Fitting a minibinder to a zinc-binding protein

The site on this zinc-binding protein from Pseudomonadota posed a problem of mixed chemistry. Its hydrophobic side chains lay among charged ones, so a binder had to cover greasy surface without stranding charges away from water. Every structure here was modelled, and every gain, loss or lack of change was estimated by computation rather than measured.

Target sequence: MLRVSHPERPLVYACSGCSNAAQITNYLAVKLDRMGLAEMACVTGIAAGISHVLRIARSGRPIMVLDGCHLACARQCLENQGITPDRHMVMTRLSTQMRYHKDYDPLEAERLAEQVVFAITEMRSETAGQHA

Starting minibinder, 66 residues: GRESEAERRARRYFKAARKLEGEQRERLLDFFLTLMELALKSGEISERELESVREMVRRFLAAANQ

Backbone model:
Amino acid sequence: MLRVSHPERPLVYACSGCSNAAQITNYLAVKLDRMGLAEMACVTGIAAGISHVLRIARSGRPIMVLDGCHLACARQCLENQGITPDRHMVMTRLSTQMRYHKDYDPLEAERLAEQVVFAITEMRSETAGQHA
Amino acid sequence: GRESEAERRARRYFKAARKLEGEQRERLLDFFLTLMELALKSGEISERELESVREMVRRFLAAANQ
Repeated sequence: MLRVSHPERPLVYACSGCSNAAQITNYLAVKLDRMGLAEMACVTGIAAGISHVLRIARSGRPIMVLDGCHLACARQCLENQGITPDRHMVMTRLSTQMRYHKDYDPLEAERLAEQVVFAITEMRSETAGQHA
Repeated sequence: GRESEAERRARRYFKAARKLEGEQRERLLDFFLTLMELALKSGEISERELESVREMVRRFLAAANQ
């Protein structure tokens, strides 16, 4: 058995940037994936235009994008490929201050995780079609 | 008030957890308890508050898994 795909879950893309805030986005995407709340997908594959990666992104699954700062590089990668995310969250708008060449504060990352976790659960609820 | 902030946060997590099932529900509540343990270390909550929310989580999971 190779890679297990979870098509019932939203996709999450994280910023690959160098700042502390960008590194928090990667941590959060991994956390959502490990909690089973989302499937982390490859933002670099989006940027490179890799056909398999784009097919997944265009599959109709809800998409969450996590960016570190206002430059919104991860969102821009998707939009360059004609893909509009369903939810976009920016760490510096939520609470953290962008710093270069510094590690993020683990406590701050967990507080941001709480906000992202609530957002993804809301997103899953909306797409589950609460209609009986 | 009569209900602590930690207990109010627990109820937010229970609302989200009811929309999940099985392993995902448990992982969400384990995450919440991890946050509460960090809050104890930082002095944001007391040991009494932590024990209260741990018991609330145990009860929630016991009821949901039946």

Substitutions were always made in the binder, starting from the running best, and were kept only when they improved on it.

1. Leucine in place of Tyr13, arginine in place of Phe31 and asparagine in place of Leu35 were predicted to impair binding. The original residues had all touched target Glu114, with Phe31 also against target Met35 and Val117. The mutant could not be placed reliably, perhaps because it had lost hydrophobic surface.

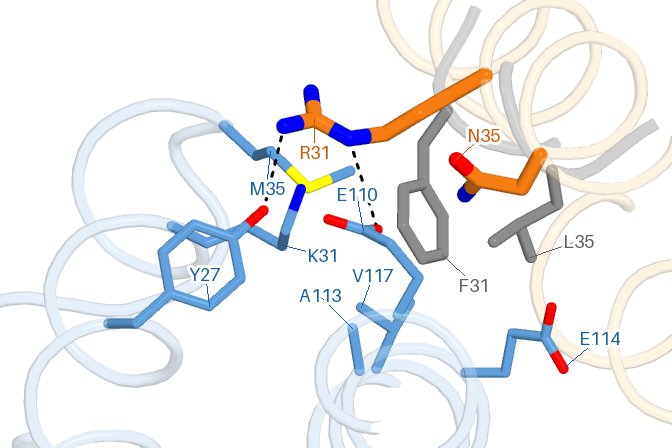
Arginine in place of Phe31 and asparagine in place of Leu35 (old side chains gray, new orange), with target Met35, Glu110 and Glu114 (blue). Only one of the repeated predictions is pictured each time, with dashes for its possible hydrogen bonds; the text goes by what most predictions agree on, which may be fewer bonds.

2. Predicted affinity fell sharply with tyrosine in place of both Arg27 and Phe31. Arg27 had hydrogen-bonded to the backbone of target Arg34, and Phe31 may have lacked room for a hydroxyl. No trustworthy arrangement emerged to show what mattered.

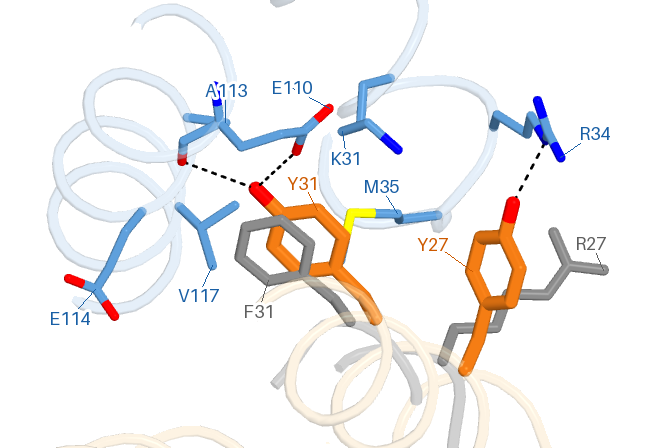
Tyrosine in place of Phe31 and Arg27, with target Lys31, Arg34 and Met35.

3. Glutamine in place of Tyr13 and histidine in place of Leu20 were expected to hurt badly. Tyr13 had rested against target Phe118, and Leu20 against target Leu37. More polar replacements probably suited these greasy partners poorly, although the mutant's placement was uncertain.

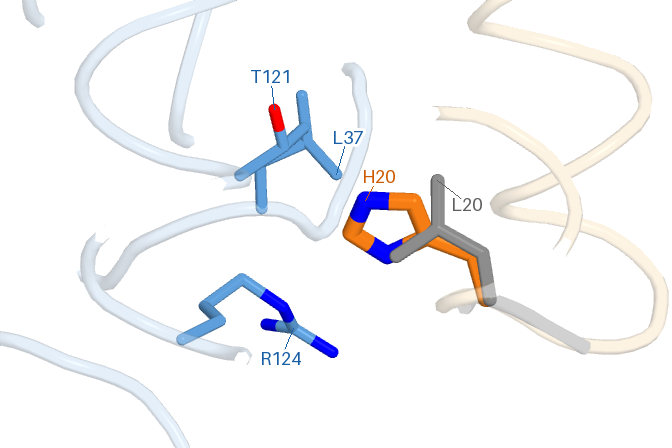
Histidine in place of Leu20, overlaid on the earlier design's pose, with target Leu37, Thr121 and Arg124.

4. Tyrosine in place of both Gln24 and Glu44 was predicted to destabilize the complex. Gln24 had hydrogen-bonded to target Arg124 and the Gly36 backbone, while Glu44, in a loop, had paired with target Arg111. Neutral tyrosine could not supply that salt bridge, but the new contacts remained unresolved.

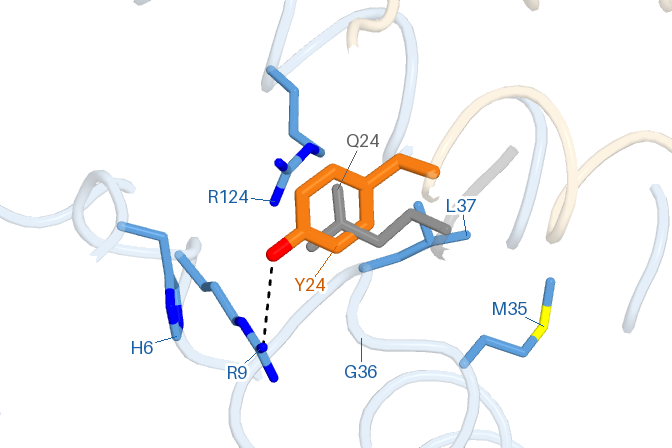
Tyrosine in place of Gln24, with target Gly36, Leu37 and Arg124.

5. With arginine in place of Lys19 and tyrosine in place of Leu28, predicted affinity fell steeply. Lys19 had touched target Ser125, while Leu28 had only grazed target Met35 and Val117. A bulky ring may have crowded the interface, though no reliable model of the complex showed this.

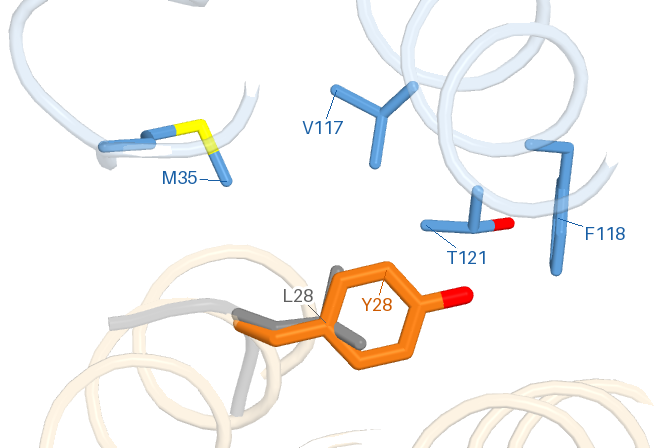
Tyrosine in place of Leu28, with target Met35, Val117 and Thr121.

6. Threonine in place of Gln24 was predicted to improve binding. This second-helix position gave up its hydrogen bonds to the target, stayed against target Gly36 and gained contact with Leu37. A short, branched side chain apparently fitted that target loop better. This mutant became the running best.

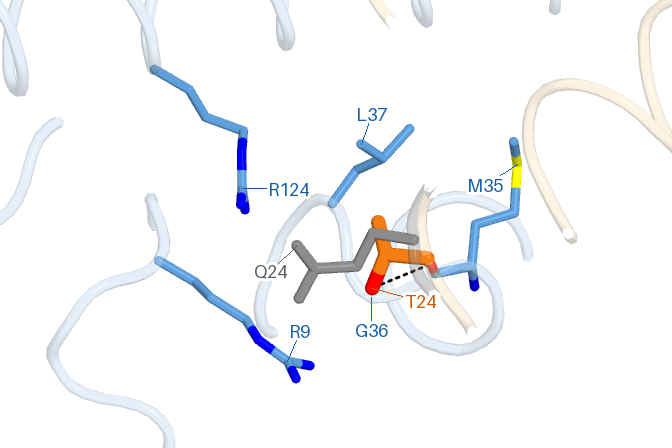
Threonine in place of Gln24, with target Gly36, Leu37 and Arg124.

7. Leucine in place of Arg9 was expected to hurt. From the first helix, arginine had formed a salt bridge with target Glu114, which leucine scarcely reached. Losing the charge pair was the likely cost.

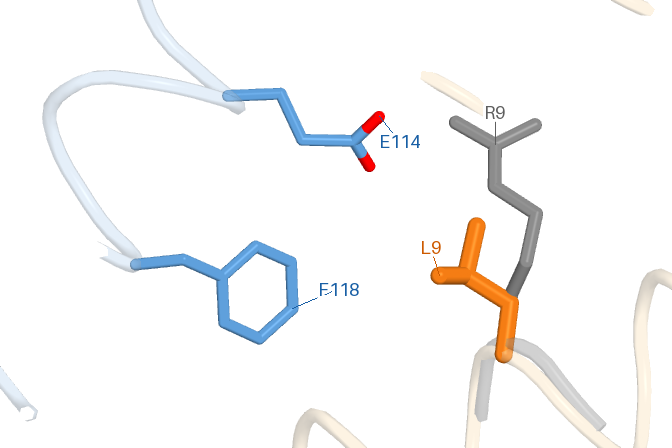
Leucine in place of Arg9, with target Glu114 and Phe118.

8. Lysine in place of Arg12, phenylalanine in place of Tyr13 and serine in place of Thr34 left predicted affinity about the same. Lys12 and Phe13 still leaned on target Phe118, and position 34 had no lasting contact either way. Tyr13's hydrogen bond to target Glu114 disappeared, suggesting that it was dispensable.

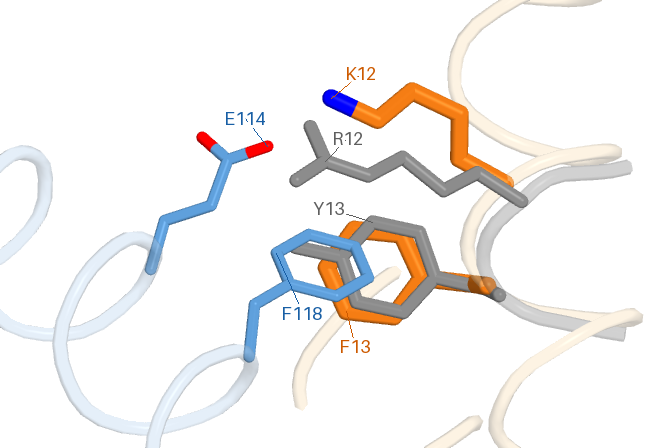
Phenylalanine in place of Tyr13 and lysine in place of Arg12, with target Glu114 and Phe118.

9. Arginine in place of both Phe31 and Leu35 was predicted to destabilize the complex severely. The old side chains had covered a patch including target Met35, Glu110, Ala113 and Glu114. The mutant found no convincing position, plausibly because burying charge cost more than the nearby glutamates repaid.

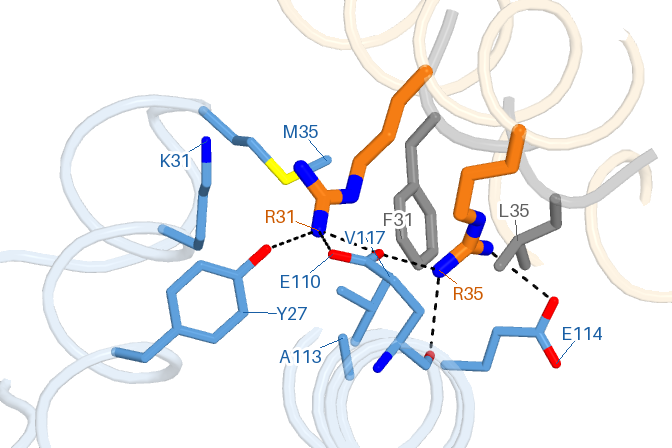
Arginine in place of Phe31 and Leu35, with target Met35, Glu110 and Glu114.

10. Predicted affinity rose with isoleucine in place of Lys19 and asparagine in place of Arg27. In the running best, Lys19 had hydrogen-bonded to target Ser125; Ile19 instead nestled against Arg124 and Ser125. Asn27 kept contact with target Met35 and added a hydrogen bond to its backbone. Either substitution could have been responsible, and both were carried forward.

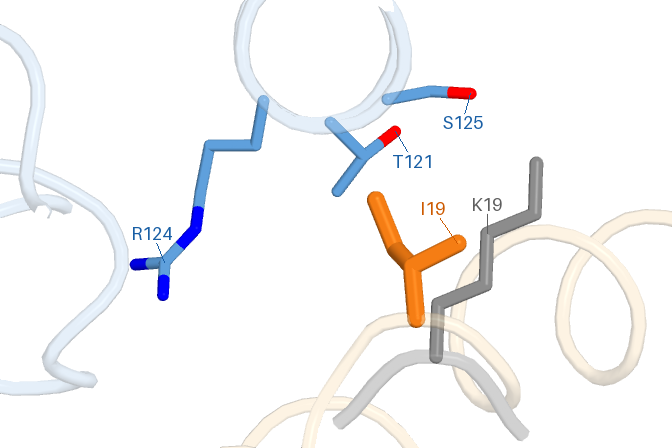
Isoleucine in place of Lys19, with target Thr121, Arg124 and Ser125.

11. Leucine in place of Arg9, tyrosine in place of Leu35 and arginine in place of Ser42 were predicted to impair binding greatly. Tyr35 reached more surface and hydrogen-bonded to target Glu114, while Arg42 paired with target Asp105. However, Glu114 lost its salt bridge to binder Arg9 and hydrogen bond to binder Tyr13, which may have outweighed the gains.

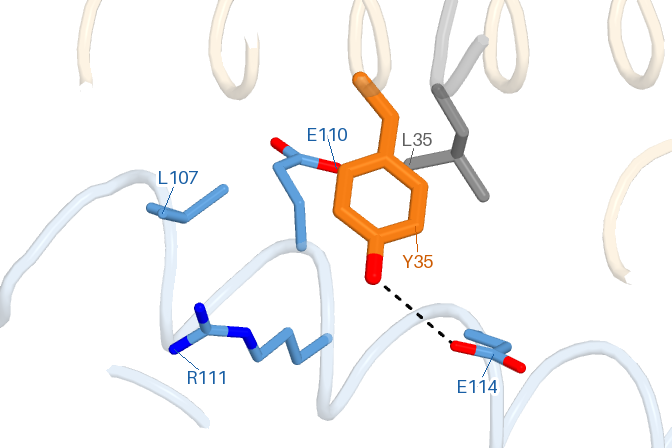
Tyrosine in place of Leu35, with target Leu107, Glu110, Arg111 and Glu114.

12. Phenylalanine in place of Tyr13, arginine in place of Ser42 and glutamate in place of Arg48 were expected to make little difference. Phe13 preserved the ring's packing without the hydrogen bond, Arg42 reached target Leu107, and position 48, in the third helix, stayed out of the interface.

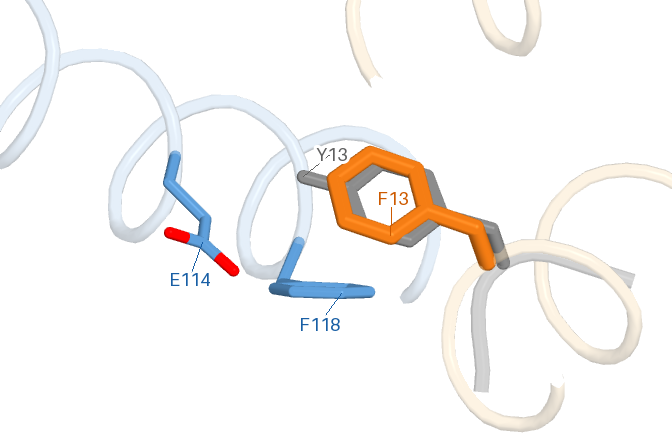
Phenylalanine in place of Tyr13, with target Glu114 and Phe118.

13. Isoleucine in place of both Arg12 and Tyr13, with methionine in place of Ile19, was expected to hurt severely. Neither new isoleucine maintained contact with the target, and position 19 shifted from target Arg124 and Ser125 to Ala128. Uncovering target Phe118 probably contributed.

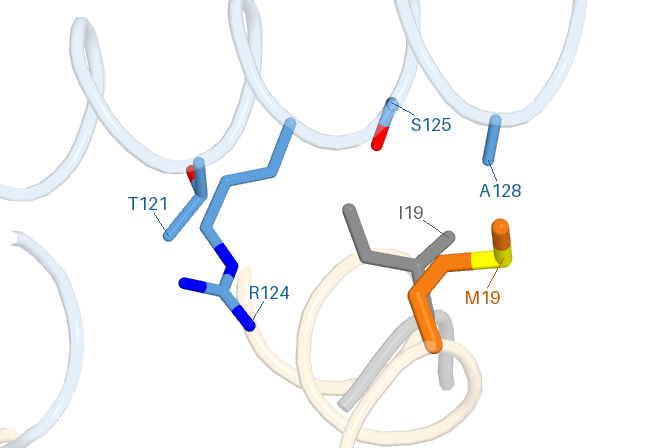
Methionine in place of Ile19, with target Arg124, Ser125 and Ala128.

14. Predicted affinity fell with phenylalanine in place of Tyr13, alanine in place of Thr24 and tyrosine in place of Leu35. Phe13 retained its packing and Tyr35 broadened its contacts, but Ala24 merely brushed target Gly36 and Leu37, and binder Ile19 lost target Arg124. A looser fit at that end was a plausible cause.

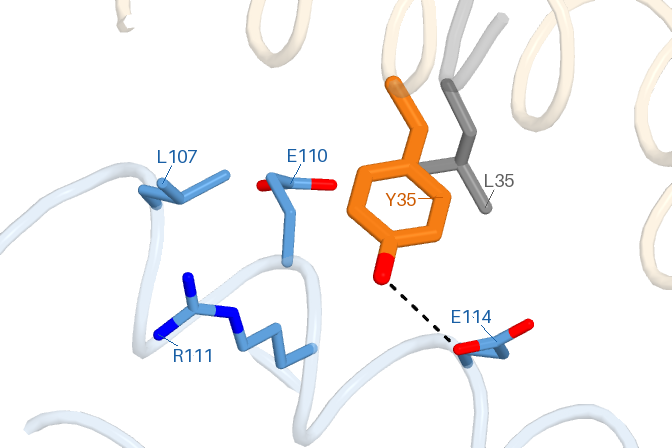
Tyrosine in place of Leu35, with target Glu110, Arg111 and Glu114.

15. Methionine in place of Arg9 and serine in place of Ala16 were predicted to impair binding. Met9 settled against target Phe118, and Ser16 added a hydrogen bond to target Thr121. These contacts seemingly failed to compensate for the missing salt bridge with target Glu114.

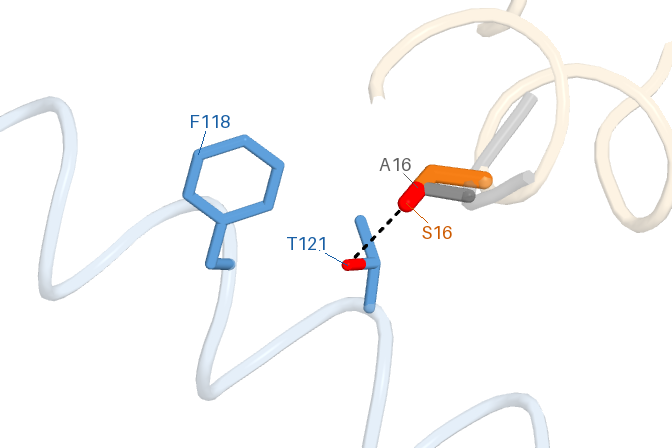
Serine in place of Ala16, with target Phe118 and Thr121.

16. With phenylalanine in place of Tyr13 and arginine in place of Ser42, predicted affinity held roughly steady. The ring still lay against target Glu114 and Phe118. Arg42 gained contact with target Leu107 but sat near target Arg111, where repulsion may have offset any benefit.

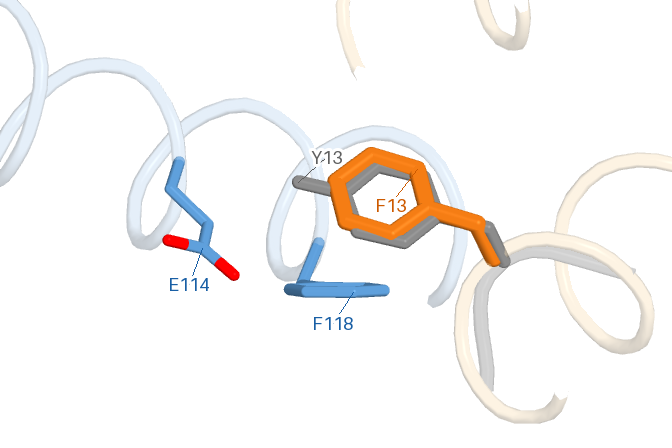
Phenylalanine in place of Tyr13, with target Glu114 and Phe118.

17. Phenylalanine in place of Arg12 and leucine in place of Phe31 were predicted to destabilize the complex greatly. Position 12 still met target Phe118. Leu31 kept target Met35 and Val117 but lost Lys31, Ala113 and Glu114, suggesting that hydrophobicity without the ring's breadth was insufficient.

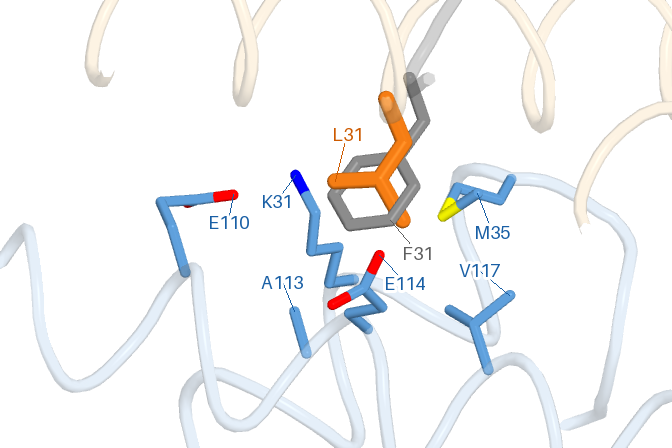
Leucine in place of Phe31, with target Lys31, Met35, Ala113 and Val117.

18. Tyrosine in place of Leu35, leucine in place of Ala39 and arginine in place of Ser42 were predicted to stabilize the complex. Tyr35 extended beyond target Glu114 to Glu110 and Arg111, Leu39 skimmed target Leu107, and Arg42 lay against that leucine while pairing with target Asp105. Binder Glu44 regained its salt bridge with target Arg111, although Phe31 lost target Val117. Unlike mutant 11, this one retained Arg9, which may have let the additions pay off. All three substitutions were kept.

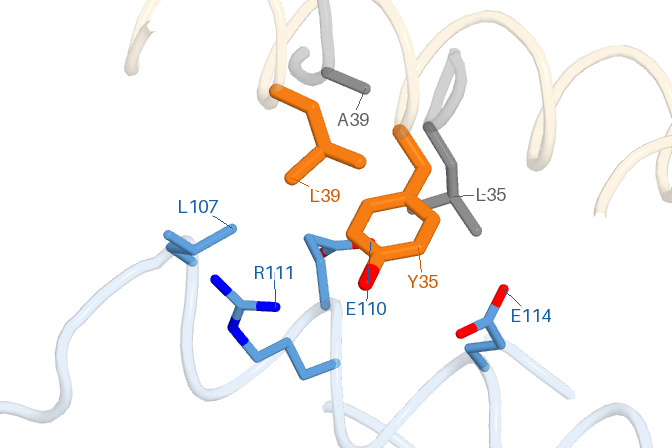
Tyrosine in place of Leu35 and leucine in place of Ala39, with target Leu107, Glu110, Arg111 and Glu114.

Mutant 18 was the overall best, combining Ile19, Thr24, Asn27, Tyr35, Leu39 and Arg42. Its interface was modelled with confidence, and it was predicted to bind far better than the starting design.

Final sequence: GRESEAERRARRYFKAARILEGETRENLLDFFLTYMELLLKRGEISERELESVREMVRRFLAAANQ

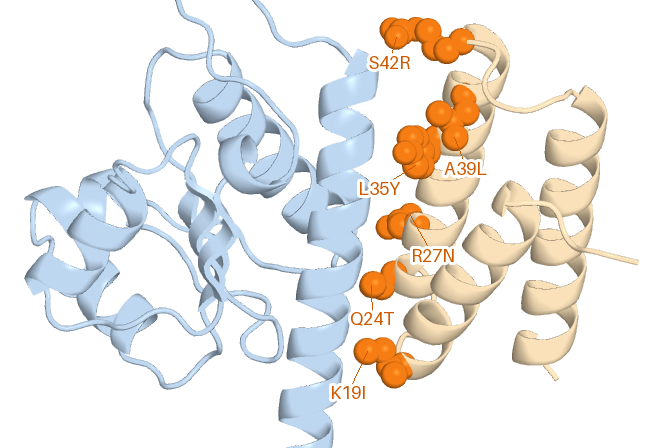
The final complex, with the target pale blue, the binder pale orange and side chains that differ from the start as orange spheres.

The predictions favored a binder with an aromatic center: phenylalanine at 31 against target Met35 and Ala113, and tyrosine or phenylalanine at 13 against target Phe118, flanked by a long side chain at 12. At one end, they favored close packing by Ile19, Leu20 and Thr24 around target Leu37 and Arg124, with Asn27 hydrogen-bonding to the target backbone. At the other, Tyr35 and Leu38 covered target Glu110, although Tyr35 was favored only in combination. Complementary charges completed the interface, with binder Arg9, Arg42 and Glu44 meeting target Glu114, Asp105 and Arg111, respectively.

The predictions argued against trading Arg9 for a hydrophobic residue. With less certainty, because the substitutions came in groups, they also disfavored replacing Phe31, removing the ring at 13, adding bulk at 28, and putting either alanine or tyrosine at 24.